# Antibody variants against a YheU family protein

Target, a YheU family protein from Catenulispora: MDRVDLEALVVRLVDQVQRDGYAVEYEVEDPASLRELLRHEARHRGIRIQTGTVTADERAVWVYRPAEGESPRTSEEAE

Starting antibody Fv (heavy chain H: and light chain L:, each numbered sequentially; target residues carry no prefix): VH: QVQLVQSGAEVKKPGASVKVSCKASGYDITSLPIHWVRQAPGQGLEWMGYIYPAKGRTKYNEKFRGKATMTSDTSASTAYMELSSLRSDDTAVYYCARPQVRNYSFDYWGQGTTVTVSS VL: DIVMTQSPSTLSASVGDRVTITCKASQDINNNLAWYQQKPGKAPKLLISDASTLQSGVPSRFSGSGSGTEFTLTISSLQPDDFATYFCQQHKMTPLTFGQGTKLEIK

The predicted pose of the binder on its target:
Amino acid sequence: MDRVDLEALVVRLVDQVQRDGYAVEYEVEDPASLRELLRHEARHRGIRIQTGTVTADERAVWVYRPAEGESPRTSEEAE
Amino acid sequence: QVQLVQSGAEVKKPGASVKVSCKASGYDITSLPIHWVRQAPGQGLEWMGYIYPAKGRTKYNEKFRGKATMTSDTSASTAYMELSSLRSDDTAVYYCARPQVRNYSFDYWGQGTTVTVSS
Amino acid sequence: DIVMTQSPSTLSASVGDRVTITCKASQDINNNLAWYQQKPGKAPKLLISDASTLQSGVPSRFSGSGSGTEFTLTISSLQPDDFATYFCQQHKMTPLTFGQGTKLEIK
């Protein structure tokens, strides 16, 4: 995935999280990099998110906007 | 509120095909995959695969590859599963289900579609 | 494929009993285990995900425990509404797989 496509994906996913409270993307080439970019975009917008993967065998990334006061399940989910 | 409503029961002869629909409401069907699960009479549950309507992407349990074809129509908020070359052992209830965001446990299910294959 | 094995296949119990259903995975699934209740002619209902997380609207008499390869569903005081078939399901990896079911019957 080239840089322009990745930037567009990150914007789309964070937009959806702000709108719906969650987003998920499947068949991600590099989940760790996508999660890092999602955290960066969320910080830029001043919103809290959590991220994670869905299954051990798929490269799917979920993004979630926790309710006020909700704690992340692990440090990896923290933003 | 989230709801999945499936098409009605079907009776088919061996060799025919059937297409089951699953209409979603209360959420954007492009946001999460729709999974399909079957249950033969008096038996347990078998995961068949999913479609992720945003990209038209599918993943199949290898047991059902070539038997099942999953599609969607996002403008109609509907997922479909077609079963081809039906045999008597395809007789089952077929469910559509939506996973939670973080994992593939299913908190919303369609009411089920009974497909009966008999001579 | 991860094979899920439930025991017992059938369990007879009386209202008020404490019942325990066991689910074993053929390999380590961490806490990636769900429990479902299914009544005749109805879709399964999710009770528990992530081994122990009780779903919204599920009575607190239901609880789940375990990690790795062995898991239990416990009903602390059986009610008439609880007579049903129960399934476990692993959600660690595809293909997703279910236990064969445990039918909970009135004694």
């Amino acid at each position: 995935m080239d840089r322009v496509d990745l930037e567009a994906l990150v914007v789309r996913l964070v937009d959806q999280v702000q709108r719906d409270g969650y987003a998920v993307e499947y068949e991600v080439e590099d989940p760790a990099s996508l999660r890092e970019l999602l955290r960066h975009e969320a910080r830029h917008r001043g919103i809290r998110i959590q991220t994670g993967t869905v299954t051990a065998d798929e490269r799917a990334v979920w993004v979630y906007r926790p309710a006020e006061g909700e704690s992340p399940r692990t440090s990896e989910e923290a933003e | 509120q989230v709801q999945l409503v499936q098409s009605g029961a079907e009776v088919k002869k061996p060799g025919a095909s059937v297409k089951v629909s699953c209409k979603a409401s209360g959420y954007d069907i492009t946001s999460l995959p729709i999974h399909w699960v079957r249950q033969a009479p008096g038996q347990g549950l078998e995961w068949m695969g999913y479609i992720y309507p945003a990209k038209g992407r599918t993943k199949y349990n290898e047991k059902f590859r070539g038997k099942a074809t999953m599609t969607s129509d996002t403008s109609a908020s509907t997922a479909y599963m077609e079963l081809s070359s039906l045999r008597s052992d395809d007789t089952a209830v077929y469910y559509c289900a939506r996973p939670q965001v973080r994992n593939y446990s299913f908190d919303y299910w369609g009411q089920g579609t009974t497909v009966t294959v008999s001579s | 494929d991860i094979v899920m094995t439930q025991s017992p296949s059938t369990l007879s119990a009386s209202v008020g009993d404490r019942v325990t259903i066991t689910c074993k995975a053929s390999q380590d699934i961490n806490n990636n285990l769900a429990w479902y209740q299914q009544k005749p002619g109805k879709a399964p209902k999710l009770l528990i995900s992530d081994a122990s997380t009780l779903q919204s609207g599920v009575p607190s008499r239901f609880s789940g425990s375990g990690s790795g390869t062995e898991f239990t569903l416990t009903i602390s005081s059986l009610q008439p509404d609880d007579f049903a078939t129960y399934f476990c399901q692993q959600h660690k990896m595809t293909p997703l797989t279910f236990g064969q079911g445990t039918k909970l019957e009135i004694k």

Every structure here, and every gain, loss or lack of change, is a computational estimate rather than a measurement.

## 1. H:S31D/H:P33V

Problem: What do aspartate and valine do in the first heavy-chain loop?

Solution: H:S31D/H:P33V is predicted to strengthen binding and becomes the working design. H:Asp31 keeps serine's hydrogen bond to Tyr22 and adds one to Gln16, despite nearby, like-charged Asp20. H:Val33 rests against Tyr26 as proline did and adds a backbone hydrogen bond to it, plausibly through the amide hydrogen that proline lacks. Either swap could be responsible.

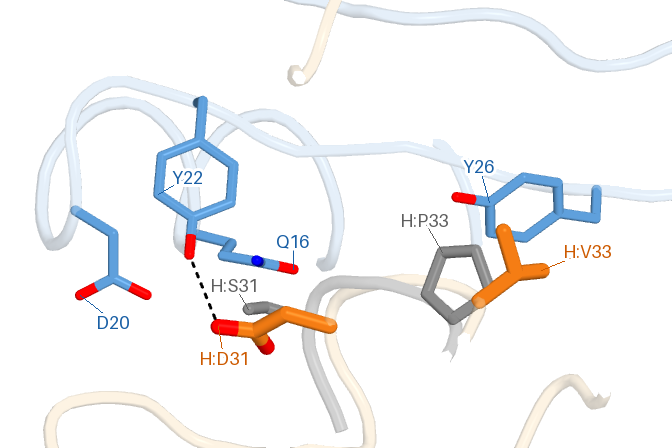
H:S31D/H:P33V beside Gln16, Asp20, Tyr22 and Tyr26, with old side chains gray, new ones orange and target residues blue. Each close-up shows one of several predicted models, with close polar atoms joined by dashes; the description keeps to bonds found in a majority of the models.

## 2. H:Y52T/H:Y104L

Problem: What happens when two tyrosines lose their rings?

Solution: H:Y52T/H:Y104L leaves predicted binding about level and is not kept. H:Thr52 still meets Tyr26. H:Leu104 loses tyrosine's hydrogen bond to Glu58 but lies against Val54 and Ala56, so nonpolar contact may compensate.

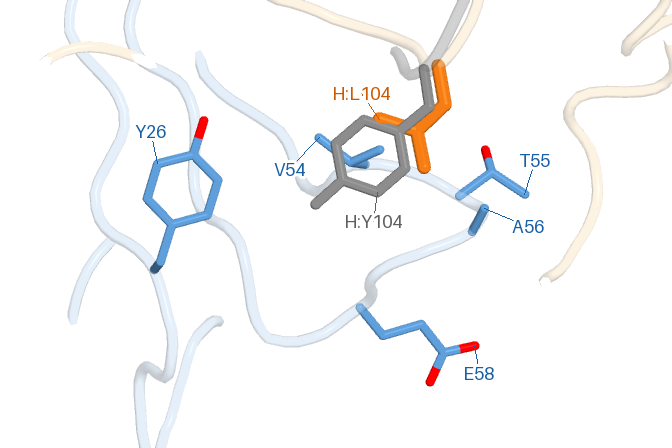
H:Y104L with Tyr26, Val54, Thr55, Ala56 and Glu58.

## 3. H:Y52N

Problem: How does asparagine compare with H:Tyr52?

Solution: The modelled interface improves with H:Y52N, which joins the working design. Tyrosine leaned on Tyr26, whereas asparagine only grazes Tyr26 and Glu27, and H:Lys55 gains a hydrogen bond to the Tyr26 backbone. A smaller residue may let the loop settle, but that bond also appeared in variant 2, so it is an incomplete explanation.

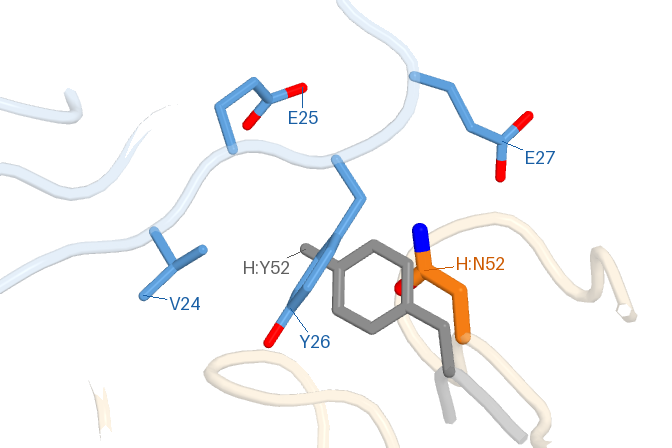
H:Y52N alongside Val24, Glu25, Tyr26 and Glu27.

## 4. H:R57K

Problem: Does it matter which positive residue faces Glu27?

Solution: H:R57K has little predicted effect and is set aside. Lysine stays against Glu27 without arginine's salt bridge, suggesting that this charge pair contributes little.

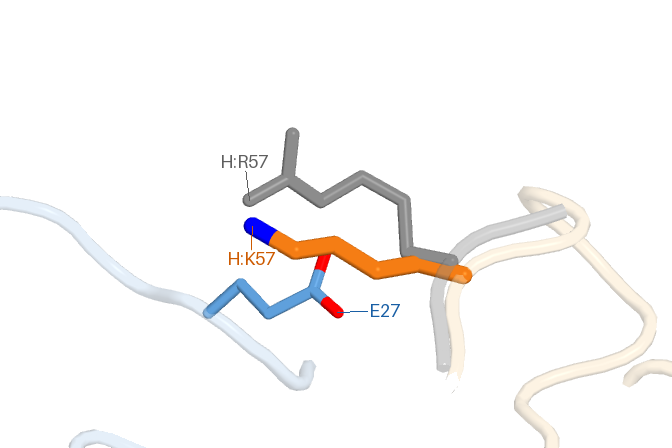
H:R57K next to Glu27.

## 5. H:D31F/H:N103L

Problem: What if two polar residues turn hydrophobic?

Solution: With H:D31F/H:N103L the modelled interface holds steady, and the working design stands. H:Phe31 trades the Gln16 hydrogen bond for packing against Gln16, Asp20 and Tyr22, perhaps an even exchange. H:Leu103, like the asparagine it replaces, hardly reaches the target.

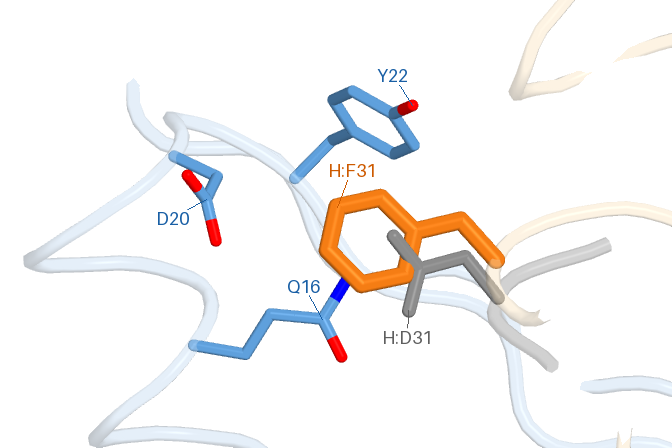
H:D31F among Gln16, Asp20 and Tyr22.

## 6. H:R102V

Problem: How does a short, uncharged residue fare in place of H:Arg102?

Solution: Predicted binding is much the same with H:R102V, so arginine stays. Valine gives up the Glu70 salt bridge and Tyr64 contact but touches Trp62 and Arg73. Relief of repulsion from Arg73 may offset the losses.

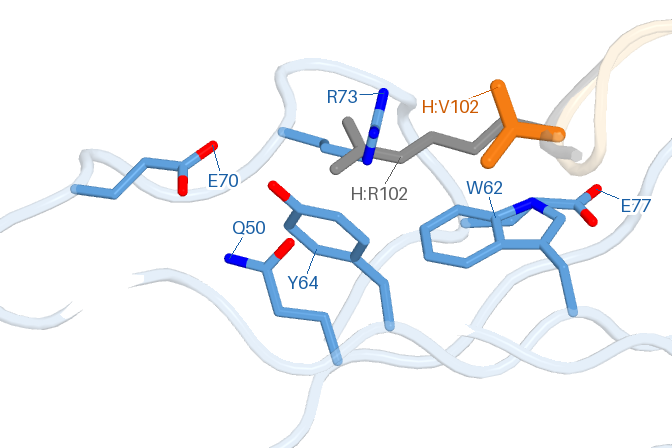
H:R102V with Gln50, Trp62, Tyr64, Glu70, Arg73 and Glu77.

## 7. L:M93T

Problem: What does shortening L:Met93 do?

Solution: L:M93T is computed to be roughly neutral and is not adopted. Both side chains sit against Asp57, so methionine's length seems unnecessary.

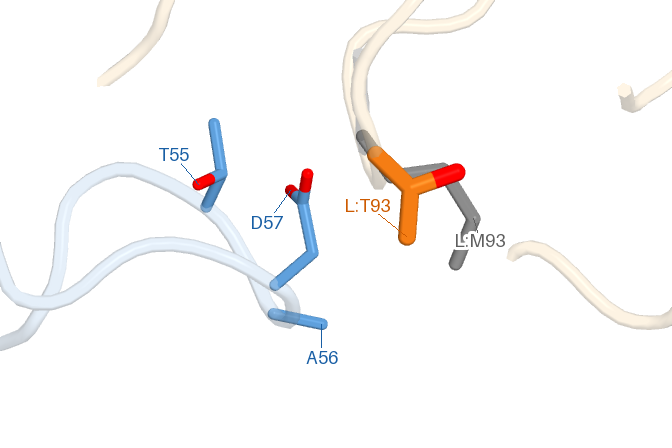
L:M93T near Thr55, Ala56 and Asp57.

## 8. H:R57S/L:K92T

Problem: What if small hydroxyl residues replace two long, positive ones?

Solution: H:R57S/L:K92T is predicted to strengthen binding, and both swaps enter the working design. H:Ser57 makes a hydrogen bond to Glu27 in place of the salt bridge. L:Thr92 loses lysine's backbone hydrogen bond to Ala56 and only brushes that loop.

Elsewhere, H:Leu32 gains contact with Tyr22 and H:Asn52 with Tyr26, while H:Tyr50 moves its hydrogen bond from Glu58 to Asp57. The benefit may lie in this resettling, which cannot be assigned to either swap alone.

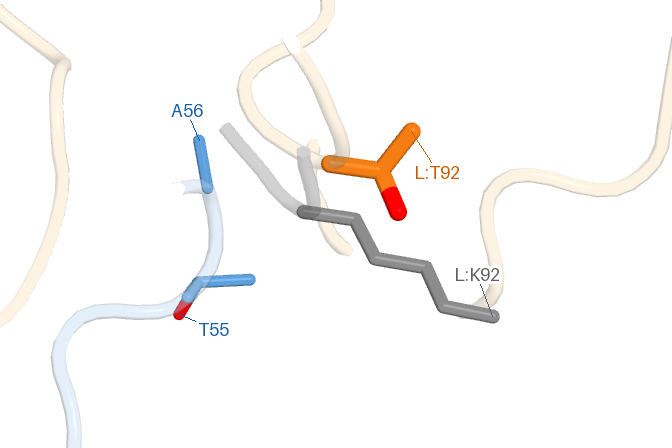
L:K92T beside Thr55 and Ala56.

## 9. H:R102D/H:Y104N

Problem: What follows from reversing a charge and removing a ring in the third heavy-chain loop?

Solution: The modelled interface deteriorates under H:R102D/H:Y104N, and the pair is dropped. H:Asp102 forms a salt bridge with Arg73 but lets go of Gln50 and Tyr64. H:Tyr104 covered Val54, Ala56 and Asp57 and hydrogen-bonded to the last, whereas asparagine scarcely reaches this loop. These losses appear to outweigh the new charge pair.

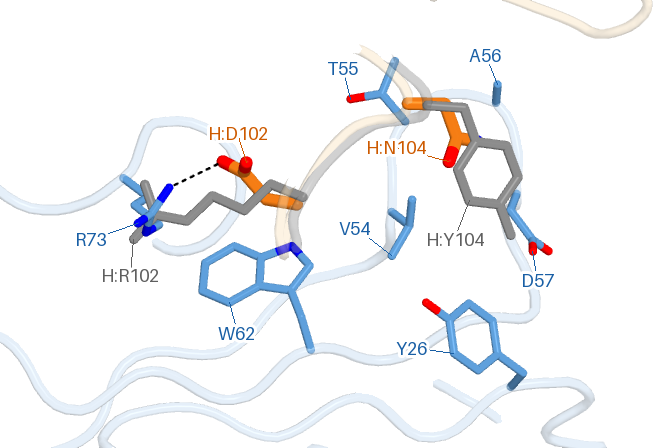
H:R102D/H:Y104N with Tyr26, Val54 through Asp57, Trp62 and Arg73.

## 10. H:S57T/L:M93I

Problem: How do two branched side chains affect the fit?

Solution: H:S57T/L:M93I makes no appreciable predicted difference, and neither swap is retained. H:Thr57 preserves the hydrogen bond to Glu27, as its hydroxyl allows, and adds some packing. L:Ile93 merely skims Ala56, as methionine did.

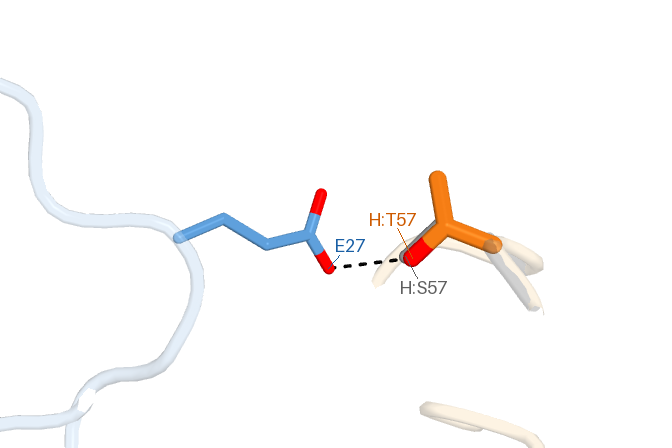
H:S57T facing Glu27.

## 11. H:V33W

Problem: What does a large aromatic do in place of H:Val33?

Solution: H:V33W is predicted to weaken binding sharply, so valine remains. Tryptophan still touches Tyr26, but the backbone hydrogen bond disappears. H:Leu32 also parts from Val24, and H:Asn52 from Tyr26. The bulky ring probably pushes these loops off the target strand.

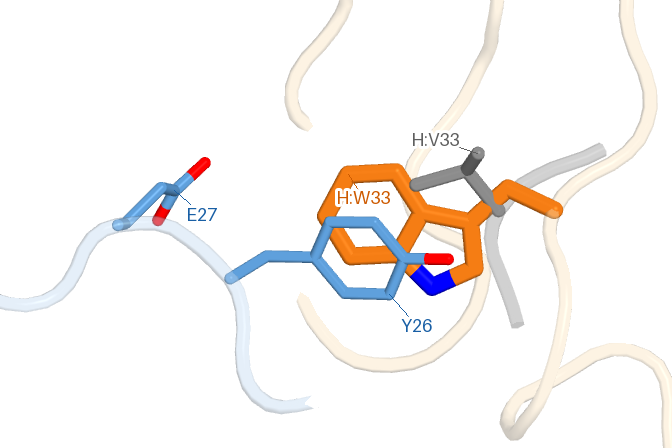
H:V33W beside Tyr26 and Glu27.

## 12. H:R102M/H:Y104N

Problem: What if methionine replaces H:Arg102 alongside H:Asn104?

Solution: H:R102M/H:Y104N weakens predicted binding and is discarded. Methionine loses the Gln50 hydrogen bond but keeps the Trp62 and Tyr64 contacts and the backbone bond to Thr55. H:Asn104 again largely vacates the target loop. Since variant 9 shares that swap and variant 6 tolerated losing arginine, H:Y104N is the likelier cause, though it is never tested alone.

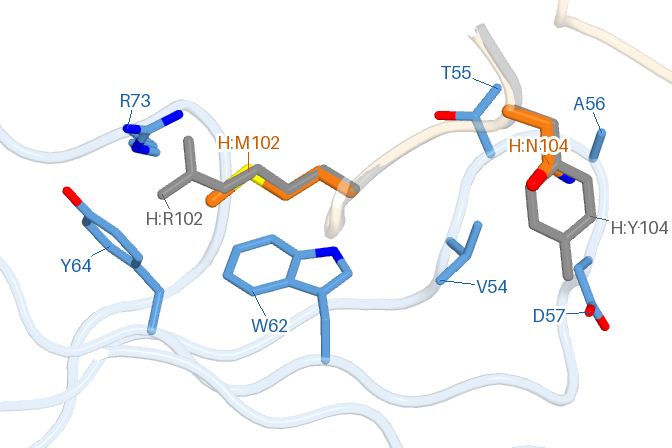
H:R102M/H:Y104N with Val54 through Asp57, Trp62, Tyr64 and Arg73.

## 13. H:D31Q/H:V101W

Problem: What comes of neutralizing H:Asp31 and enlarging H:Val101?

Solution: The modelled interface is about as good with H:D31Q/H:V101W, leaving the working design unchanged. H:Gln31 hydrogen-bonds to Asp20 instead of Gln16 and Tyr22. H:Trp101 adds Tyr64 to valine's contacts with Tyr22 and Trp62, but H:Arg102 loses Tyr64 and Gln50. Gains and losses may cancel.

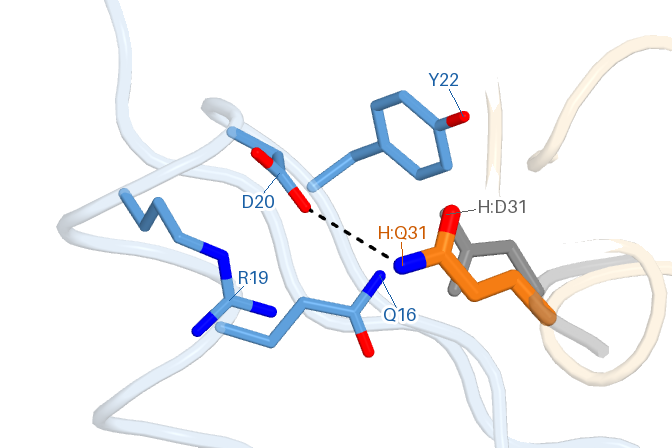
H:D31Q among Gln16, Arg19, Asp20 and Tyr22.

## 14. H:V33K/H:K55A

Problem: What happens when one loop gains a lysine and another loses one?

Solution: With H:V33K/H:K55A the modelled interface deteriorates greatly, and the variant is rejected. H:Lys33 forms a salt bridge with Glu58 but lacks valine's backbone bond to Tyr26. H:Ala55 forfeits both the Glu25 salt bridge and the bond to the Tyr26 backbone. The antibody shifts position, possibly because it has lost anchors on this strand, though the two swaps' effects cannot be separated.

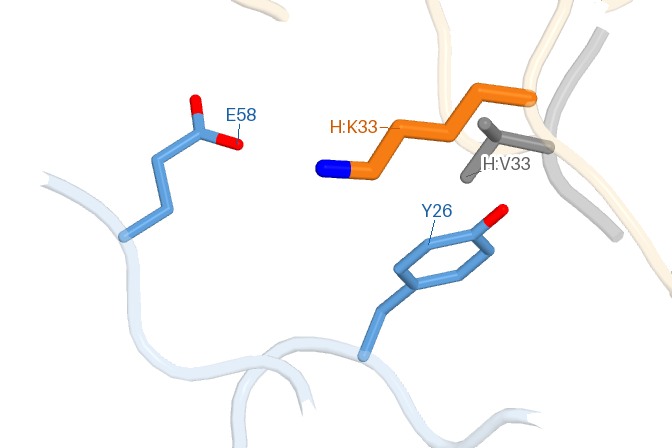
H:V33K with Tyr26 and Glu58.

## 15. L:H91Y

Problem: How does a larger ring behave in place of L:His91?

Solution: Expected binding hardly moves with L:H91Y, which is not carried forward. Tyrosine settles against Thr55, which histidine only grazed, while H:Tyr104 loses contact with Ala56, perhaps balancing the gain.

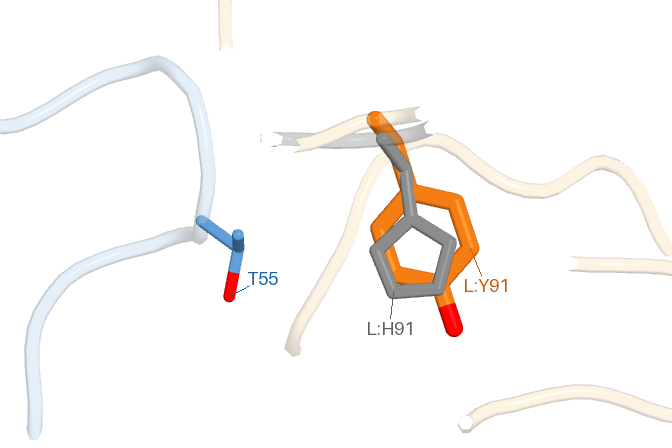
L:H91Y next to Thr55.

## What this target wants from a binder

The best design is variant 8, carrying H:S31D/H:P33V/H:Y52N/H:R57S/L:K92T. It is predicted to bind far better than the start, and its interface is modelled with confidence.

Its sequence: VH: QVQLVQSGAEVKKPGASVKVSCKASGYDITDLVIHWVRQAPGQGLEWMGYINPAKGSTKYNEKFRGKATMTSDTSASTAYMELSSLRSDDTAVYYCARPQVRNYSFDYWGQGTTVTVSS VL: DIVMTQSPSTLSASVGDRVTITCKASQDINNNLAWYQQKPGKAPKLLISDASTLQSGVPSRFSGSGSGTEFTLTISSLQPDDFATYFCQQHTMTPLTFGQGTKLEIK

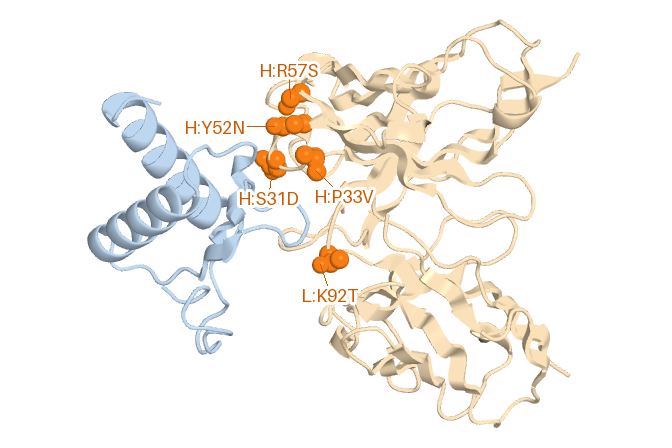
The whole final complex, with the target pale blue, the binder pale orange and side chains that differ from the start as orange spheres.

Along the target stretch from Tyr22 to Glu27, the predictions favor compact H:Val33 with its backbone bond to Tyr26, hydrophobic H:Leu32 against Tyr22 and Val24, and positive H:Lys55 opposite Glu25. Small polar residues suit the neighborhood of Glu27: H:Asn52, and H:Ser57 or H:Thr57.

Over the loop from Val54 to Asp57, they favor a sizable residue with nonpolar surface, H:Tyr104 or possibly leucine, with H:Tyr50 hydrogen-bonding to Asp57. H:Val101 and H:Arg102 cover the aromatic patch around Trp62 and, like H:Asp31 and L:Met93, appear to tolerate alternatives.

The predictions argue against tryptophan in place of H:Val33, against lysine there combined with the loss of H:Lys55, and probably against shrinking H:Tyr104 to asparagine. They do not favor adding a salt bridge at the expense of the backbone bonds and packing that seem to seat these loops.